# Mutating a minibinder against a Streptomyces methyltransferase

The target is a class I SAM-dependent methyltransferase from Streptomyces, possibly just one domain of it.

Target sequence: MSLDALQYAPDRFAAARQALRILKPGGRLVLTGWHPHTPGDGRLPLRHRHTDWRRVLRAAGFTDAHCASAPAWGAAYQGIYRTVLSLHAEPGSALAGLQGEARRRLPTAHLLHRVAVTAVRS

Starting design, a 94-residue minibinder: SIKLNPPEKIDAKLELITYVLKFLKKQQQKKDDKLDDEDKEVIKKIKYLAKLLSENTDDEEVKALKEIFDSGKEKKNLKKIEDIVVKLIRKLFN

Structure prediction before any mutation:
Amino acid sequence: MSLDALQYAPDRFAAARQALRILKPGGRLVLTGWHPHTPGDGRLPLRHRHTDWRRVLRAAGFTDAHCASAPAWGAAYQGIYRTVLSLHAEPGSALAGLQGEARRRLPTAHLLHRVAVTAVRS
Amino acid sequence: SIKLNPPEKIDAKLELITYVLKFLKKQQQKKDDKLDDEDKEVIKKIKYLAKLLSENTDDEEVKALKEIFDSGKEKKNLKKIEDIVVKLIRKLFN
């Protein structure tokens, strides 16, 4: 099971509990998300400021929660946003919307790192 | 076939996005509708990465990119490619 949108769930613990219920014993969850470099950093939006997906998954009942991250992922994410901003976008297009997201996110992107988190239902 | 672990899937998706954006940006800058040698090399990399990812994930955006680039109709589908890569970026970054 791969879940990329959990970081926006209103209740991340409840979403993790639901994922646990769906999995068979021995089933594996893979999610991607953002972790702060410094938990509690006031420059970050509240939704990211204290995020630790390993803690959320362990509290929900998952075992073997492991986090992987690479410095190159953060650089690639920032580079992609910059390339998106360099494109011409028709007003109202999906690309124009993504350019707006890039403008909002780039100023604090260096304060986050991208993670892949895996865990198991025992 | 090559099996990818979760970090390797992320690497391949980021690389695919990077090359698709490079292709799109160059097509915006050109006056000519013809594909040059640089375009062909970028397309070759896109085709390789899309095939690799399609064998390792069930991602609909990857599958859609693979179909367009395998068909050789990428120049006729620039807007569709743009929409697909935007969806893929949003999924991977959120």
């Amino acid at each position: 099971m791969s879940l990329d949108a959990l970081q926006y769930a209103p209740d991340r613990f409840a979403a993790a509990r639901q994922a646990l219920r769906i999995l068979k014993p021995g089933g594996r969850l893979v999610l991607t998300g953002w972790h702060p470099h410094t938990p509690g950093d006031g420059r970050l939006p509240l939704r990211h400021r204290h995020t630790d997906w390993r803690r959320v998954l362990r509290a929900a009942g998952f075992t073997d929660a492991h986090c992987a991250s690479a410095p190159a992922w953060g650089a690639a994410y920032q580079g992609i946003y910059r390339t998106v901003l360099s494109l011409h976008a028709e007003p109202g297009s999906a690309l124009a919307g993504l350019q707006g997201e890039a403008r909002r996110r780039l100023p604090t992107a260096h304060l986050l790192h991208r993670v892949a988190v895996t865990a198991v239902r025992s | 076939s090559i099996k990818l672990n979760p970090p390797e899937k992320i690497d391949a998706k980021l690389e695919l996005i990077t090359y698709v954006l490079k292709f799109l940006k160059k097509q915006q800058q050109k006056k000519d509708d013809k594909l040059d040698d640089e375009d062909k090399e970028v397309i070759k990399k896109i085709k390789y990465l899309a095939k690799l990812l399609s064998e390792n994930t069930d991602d609909e955006e990857v599958k859609a990119l693979k179909e367009i680039f395998d068909s050789g109709k990428e120049k006729k589908n620039l807007k569709k490619i743009e929409d697909i890569v935007v969806k893929l970026i949003r999924k991977l970054f959120n």

The site is largely hydrophobic. The binder's helix 1 runs from the target's strand residues Val30 and Thr32 along a helical face bearing Trp73, Tyr77, Ile80 and Val84. The binder's helix 4 rests on target Ala94, Leu95 and Leu98, and its last turn hydrogen-bonds to target Trp34 and Arg114.

Every structure and binding effect here is computed, not measured. Each candidate is made from the best design so far, the parent, and compared with it.

## 1. L14I, I17R, V86L, N94L

The binder's Leu14 touches target Trp73, Ala76 and Tyr77, while its Ile17 meets Ile80, its Val86 the Leu95 patch, and its Asn94 Gln7 and Tyr8. These mutations are predicted to weaken binding. Leu94 finds target Trp34, Tyr81 and Arg105, but Ile14 loses Tyr77, and Arg17 brings a charge to hydrophobic Ile80. Poorer helix 1 packing may outweigh the new contacts.

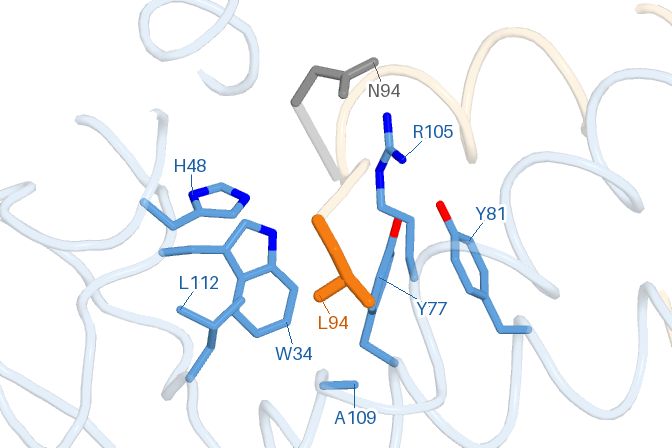
N94L near target Trp34, Tyr81 and Arg105, with the old binder laid onto the new pose (old side chain gray, new orange, target blue). Each close-up shows one of several predicted models, with close polar atoms joined by dashes; the discussion ignores those that don't recur across predictions.

## 2. I17W, L21Y, K79A, F93N

The binder's Ile17 and Leu21 cover target Ile80, Thr83 and Val84. Its Lys79 grazes target Ser93, and its Phe93 lies against Tyr77, Ile80 and Tyr81. The predicted interface is far worse than the parent's. No reliable pose emerges, so crowding by the two new rings on helix 1 is only a guess.

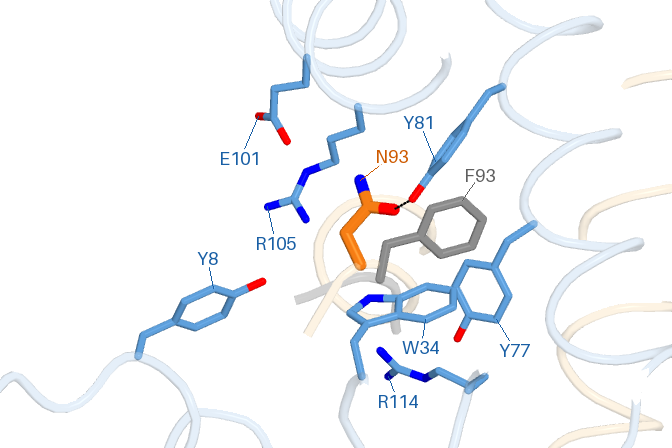
F93N with target Trp34, Tyr77, Tyr81 and Arg114.

## 3. K9I

The binder's Lys9, on helix 1, has no lasting contact with the target. K9I yields a binder expected to grip about as firmly as the parent. Isoleucine finds no partner either, so its hydrophobicity probably goes unused.

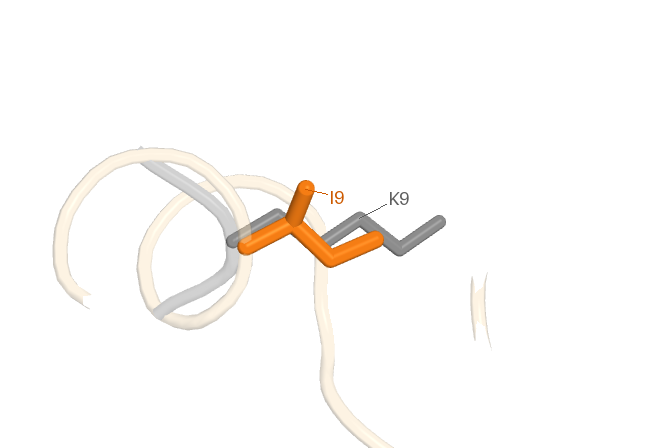
K9I, with no target residue near enough to draw.

## 4. P6F

The binder's Pro6, at the start of helix 1, touches only target Val30. P6F is predicted to strengthen binding, and this candidate becomes the parent. Phenylalanine reaches target Val30, Thr32 and Ala116, probably burying strand surface that the compact proline leaves open.

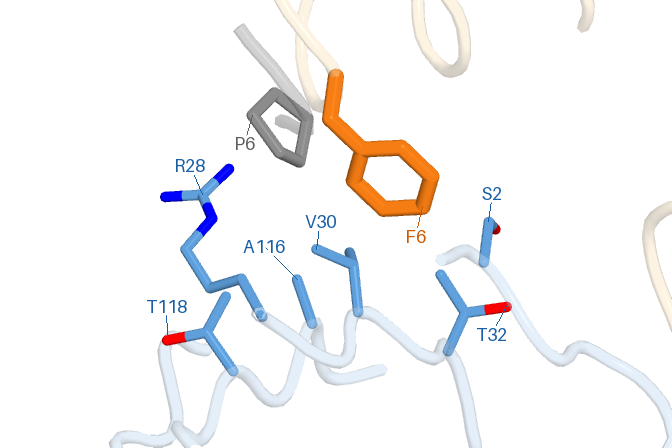
P6F with target Val30, Thr32 and Ala116.

## 5. I10Y, T18I, V86I, F93V

The binder's Ile10 touches target Thr32 and Trp73, and its Thr18 grazes Ile80. Its Val86 sits on the Leu95 patch and its Phe93 on Tyr77, Ile80 and Tyr81. The modelled interface is about as good as the parent's. Tyr10 adds hydrogen bonds to target Tyr77 and Arg114, and Ile18 settles on Ile80. Meanwhile Val93 loses Ile80 and binder Pro7 leaves Trp73, so gains and losses may cancel.

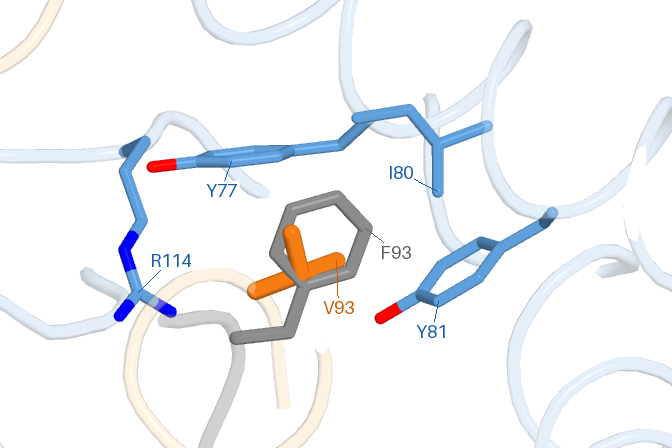
F93V with target Tyr77, Ile80, Tyr81 and Arg114.

## 6. L24F

The binder's Leu24 only brushes target Leu87. L24F gives a binder predicted to hold on about as firmly. The ring does rest on Leu87, but binder Gln28 loses that same residue and binder Leu21 loses target Val84, which looks like an even trade.

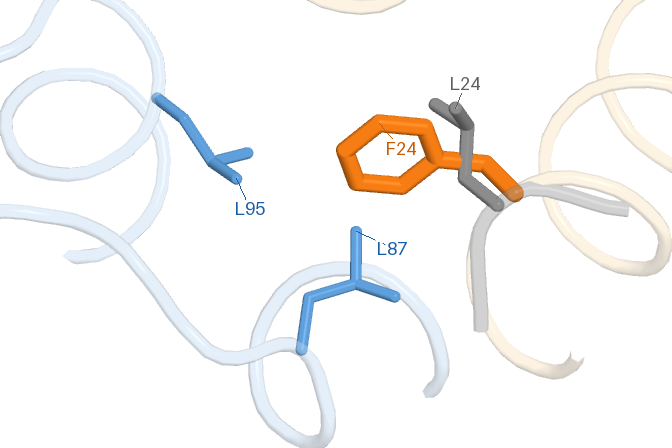
L24F with target Leu87 and Leu95.

## 7. L21W, Q28K, K79T, E82W

The binder's Leu21 touches target Thr83 and Val84, and its Gln28 meets Leu87 and hydrogen-bonds to the His88 backbone. On helix 4, Lys79 grazes target Ser93 and Glu82 touches Leu95. The set is predicted to weaken binding greatly. Both tryptophans reach target Leu87, while binder positions 17, 25 and 28 lose their contacts. The bulky rings may wedge helix 1 away.

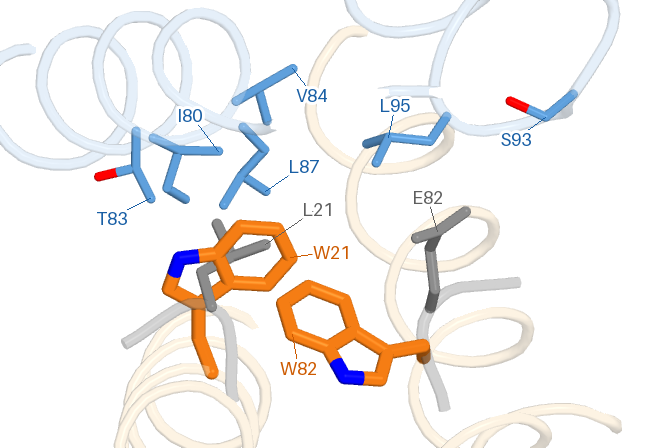
L21W and E82W with target Thr83, Val84, Leu87 and Leu95.

## 8. I10Q, L14M, L21Y, F93N

The binder's Ile10 and Leu14 flank target Trp73, its Leu21 covers Thr83 and Val84, and its Phe93 lies on Tyr77, Ile80 and Tyr81. The predicted interface is worse than the parent's. Gln10 loses target Thr32, Met14 leaves Trp73, and Asn93 bonds to Tyr81 but gives up Ile80 and the backbone bonds to Trp34 and Arg114. Any of these losses could contribute.

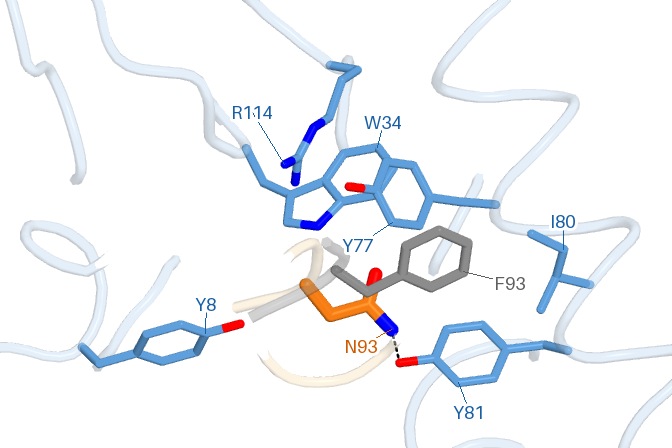
F93N with target Tyr8, Tyr77, Tyr81 and Arg114.

## 9. D11S, K31D, E67K, E82S

The binder's Asp11 hydrogen-bonds to target Trp73 and its Glu82 touches Leu95, while its Lys31 and Glu67 make no steady contact. The resulting binder is expected to grip about as firmly as the parent. Ser11 keeps the hydrogen bond, suggesting that it needs no charge, and Ser82 still brushes Leu95. Both charge reversals stay clear of the target.

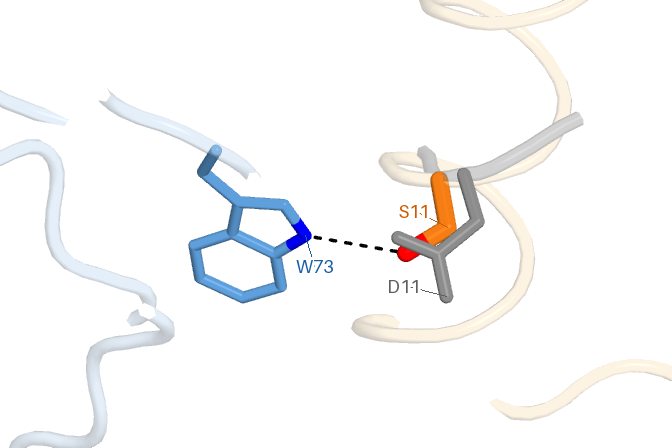
D11S with target Trp73.

## 10. L21R, L24K, E82D, N94D

The binder's Leu21 touches target Thr83 and Val84, its Leu24 grazes Leu87, its Glu82 meets Leu95, and its Asn94 contacts Gln7, Tyr8 and Arg105. Predicted binding stays about the same, but the pose shifts. Arg21 bonds to the target's His88 backbone, Asp94 to Arg114, and binder Phe6 moves from the strands to Trp73 and Tyr77. The tie may reflect this new arrangement more than tolerance in the old one.

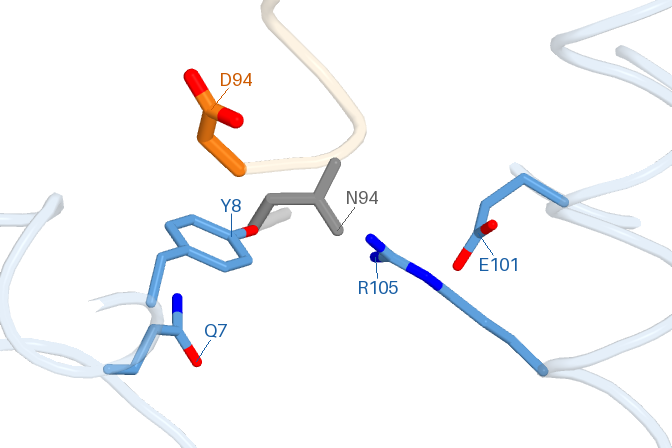
N94D with target Gln7, Tyr8, Glu101 and Arg105.

## 11. P7D, I17Q, L21E, L24E

Along the binder's helix 1, Pro7 touches target Trp73, Ile17 meets Ile80, Leu21 covers Thr83 and Val84, and Leu24 grazes Leu87. The modelled interface is much worse than the parent's, and the binder cannot be placed with confidence. Three acids and an amide plausibly make this face too polar for a hydrophobic helix.

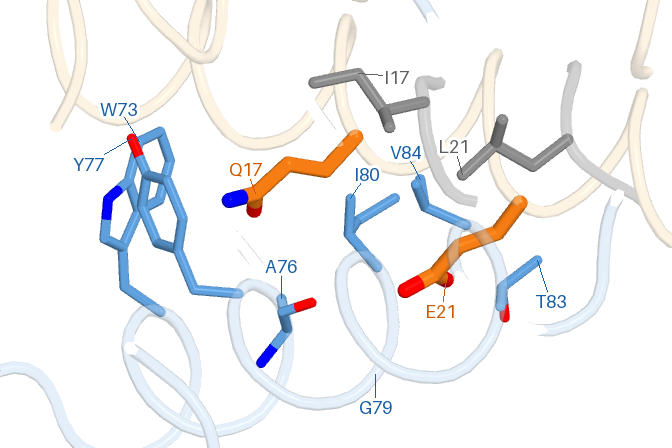
L21E and I17Q with target Ile80, Thr83 and Val84.

## 12. L92V

The binder's Leu92 hydrogen-bonds through its backbone to target Arg114. L92V yields a predicted grip much like the parent's. Valine keeps that bond and touches target Tyr77, as fits a position that works mainly through its backbone.

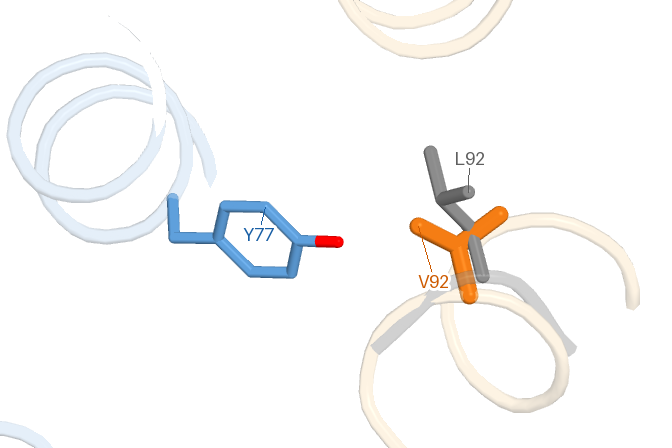
L92V with target Tyr77.

## 13. E82S, V86A, R90Q, F93G

On the binder's helix 4, Glu82 and Val86 sit on the target's Leu95 patch, Arg90 forms a salt bridge with Glu101, and Phe93 lies against Tyr77, Ile80 and Tyr81. Together the mutations are predicted to strengthen binding, making this the new parent.

Ser82 and Ala86 keep their contacts, though Gln90 loses the salt bridge. Gly93 has no side chain to pack, but its backbone bonds to target Arg105 as well as Trp34 and Arg114. Binder Lys13 also gains a salt bridge with target Asp4. Smaller side chains may let helix 4 seat better, though no one mutation can take the credit.

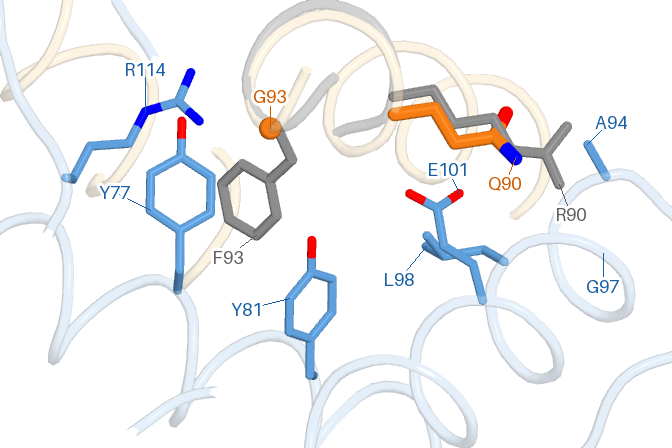
F93G and R90Q with target Tyr77, Tyr81, Glu101 and Arg114.

## 14. F6H, P7V, Q28Y, K91Q

The binder's Phe6 covers target Ser2, Val30 and Thr32, and its Pro7 touches Trp73. Its Gln28 holds Leu87 and His88, and its Lys91 grazes Asp4. The predicted interface falls far below the parent's. His6 bonds to target Asp4 but leaves the strands, Tyr28 loses the His88 bond, and binder Lys13 and Lys25 lose their polar links. Helix 1 seems to loosen at both ends.

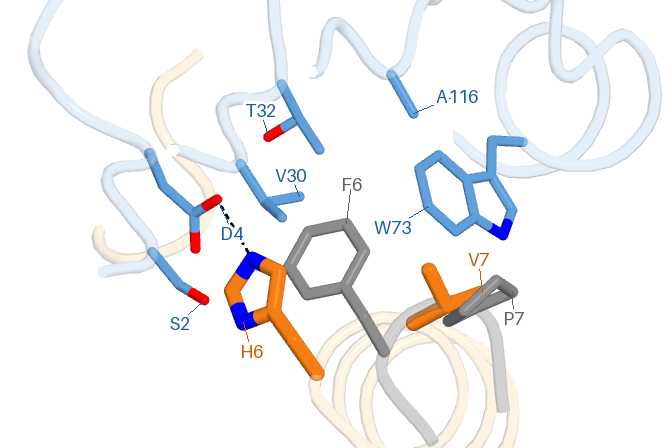
F6H and P7V with target Asp4, Val30, Thr32 and Trp73.

## 15. E60K

The binder's Glu60 sits on helix 3, outside the interface. E60K gives a binder expected to hold the target just as firmly. Lysine makes no steady contact either, so the charge here probably matters little.

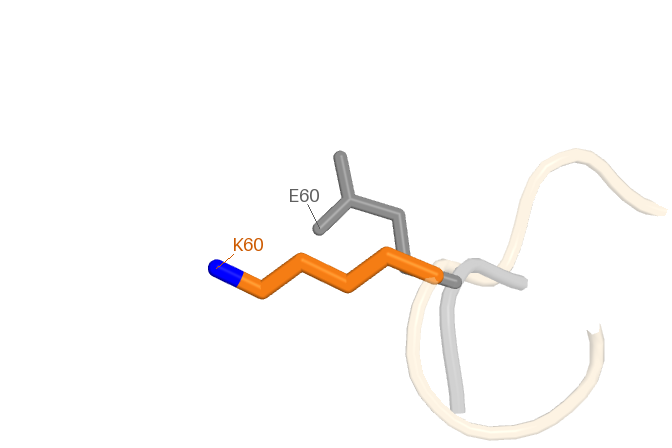
E60K, with no target residue within drawing range.

## 16. G93F

The binder's Gly93 makes backbone bonds to target Trp34, Arg105 and Arg114. Restoring phenylalanine leaves predicted binding about the same. The ring regains target Tyr77 and Ile80, but the Arg114 bond goes, and binder Leu14 and Leu92 lose Tyr77. Glycine alone is thus unlikely to explain candidate 13's gain, and it stays in the parent.

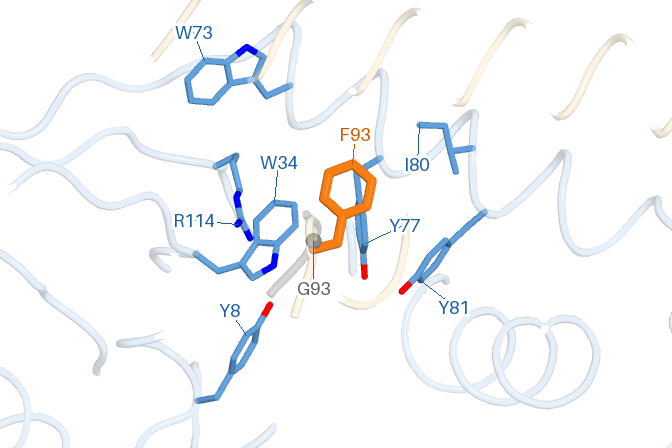
G93F with target Trp34, Tyr77, Ile80 and Arg114.

## 17. Q90K

The binder's Gln90 lightly touches target Gly97, Leu98 and Glu101. With Q90K, the modelled interface is on a par with the parent's. Lysine only grazes Glu101 and forms no salt bridge, so the charge appears to buy nothing.

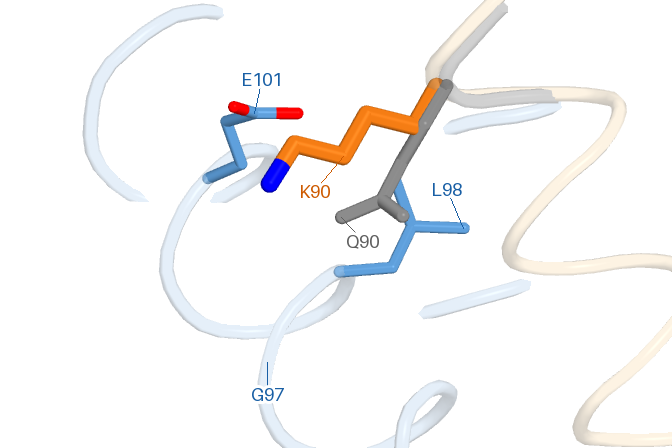
Q90K with target Gly97, Leu98 and Glu101.

## 18. I10V

The binder's Ile10 rests against target Trp73. I10V yields about the same predicted grip. Valine keeps the contact, so isoleucine's extra carbon seems dispensable.

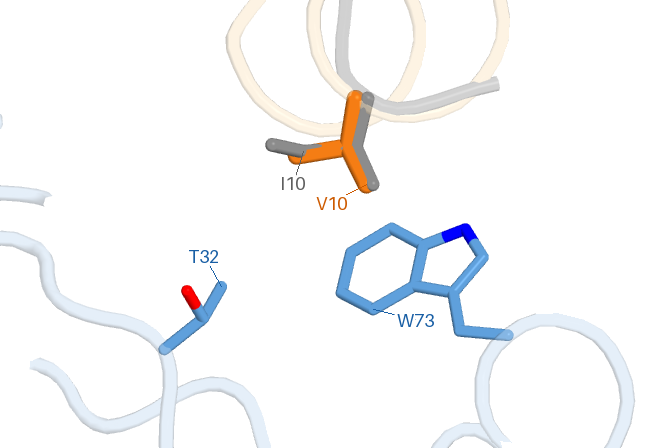
I10V with target Thr32 and Trp73.

## 19. P7N

The binder's Pro7 also lies against target Trp73. P7N is predicted to leave binding essentially unchanged. Asparagine still meets the ring, suggesting that proline is not required. Across the interface, binder Asp83 loses a bond to the target's Leu95 backbone, at no evident cost.

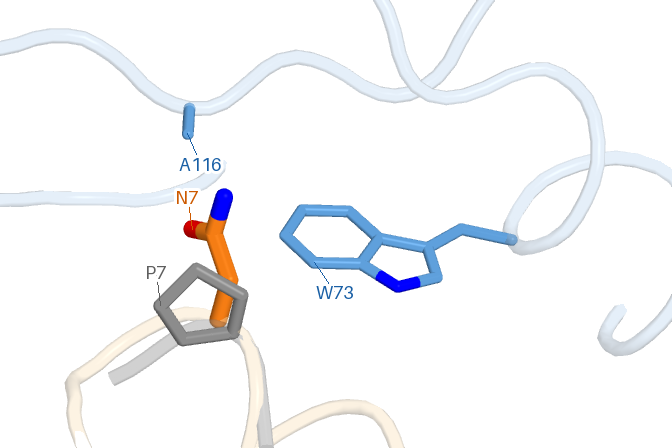
P7N with target Trp73 and Ala116.

## The final design

The best design is candidate 13, carrying P6F, E82S, V86A, R90Q and F93G. It is predicted to bind better than the start, with a confidently modelled interface.

Final sequence: SIKLNFPEKIDAKLELITYVLKFLKKQQQKKDDKLDDEDKEVIKKIKYLAKLLSENTDDEEVKALKEIFDSGKEKKNLKKISDIVAKLIQKLGN

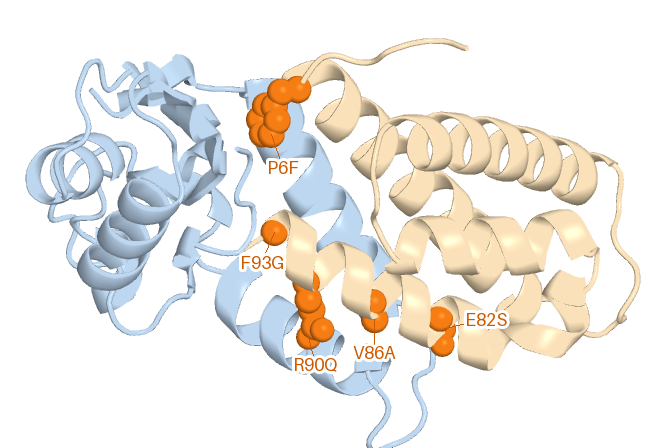
The final complex, with the target pale blue, the binder pale orange and side chains that differ from the start as orange spheres.

## What this target wants

The predictions favor phenylalanine at binder position 6, over target Val30 and Thr32, the only mutation to help on its own. Further along helix 1, they favor medium-sized aliphatic side chains at 10, 14, 17 and 21, following the target from Trp73 to Val84. Around these sit polar links: binder Asp11 (or serine) to target Trp73, Lys13 to Asp4, Lys25 to Ser86 and Gln28 to the His88 backbone.

On binder helix 4, they favor small residues at 82 and 86 against the target's Leu95 patch, beside Ile89 on Ile80 and Leu98, though that evidence comes from combined mutations. Binder positions 92 and 93 supply backbone hydrogen bonds near target Trp34 and Arg114 and accept more than one side chain. The salt bridge from binder position 90 appears optional.

The predictions argue against large aromatics at binder positions 17 and 21, an acidic helix 1 face, and replacing Gln28, although each was tried only alongside other mutations. Changes away from the interface offer no predicted gain.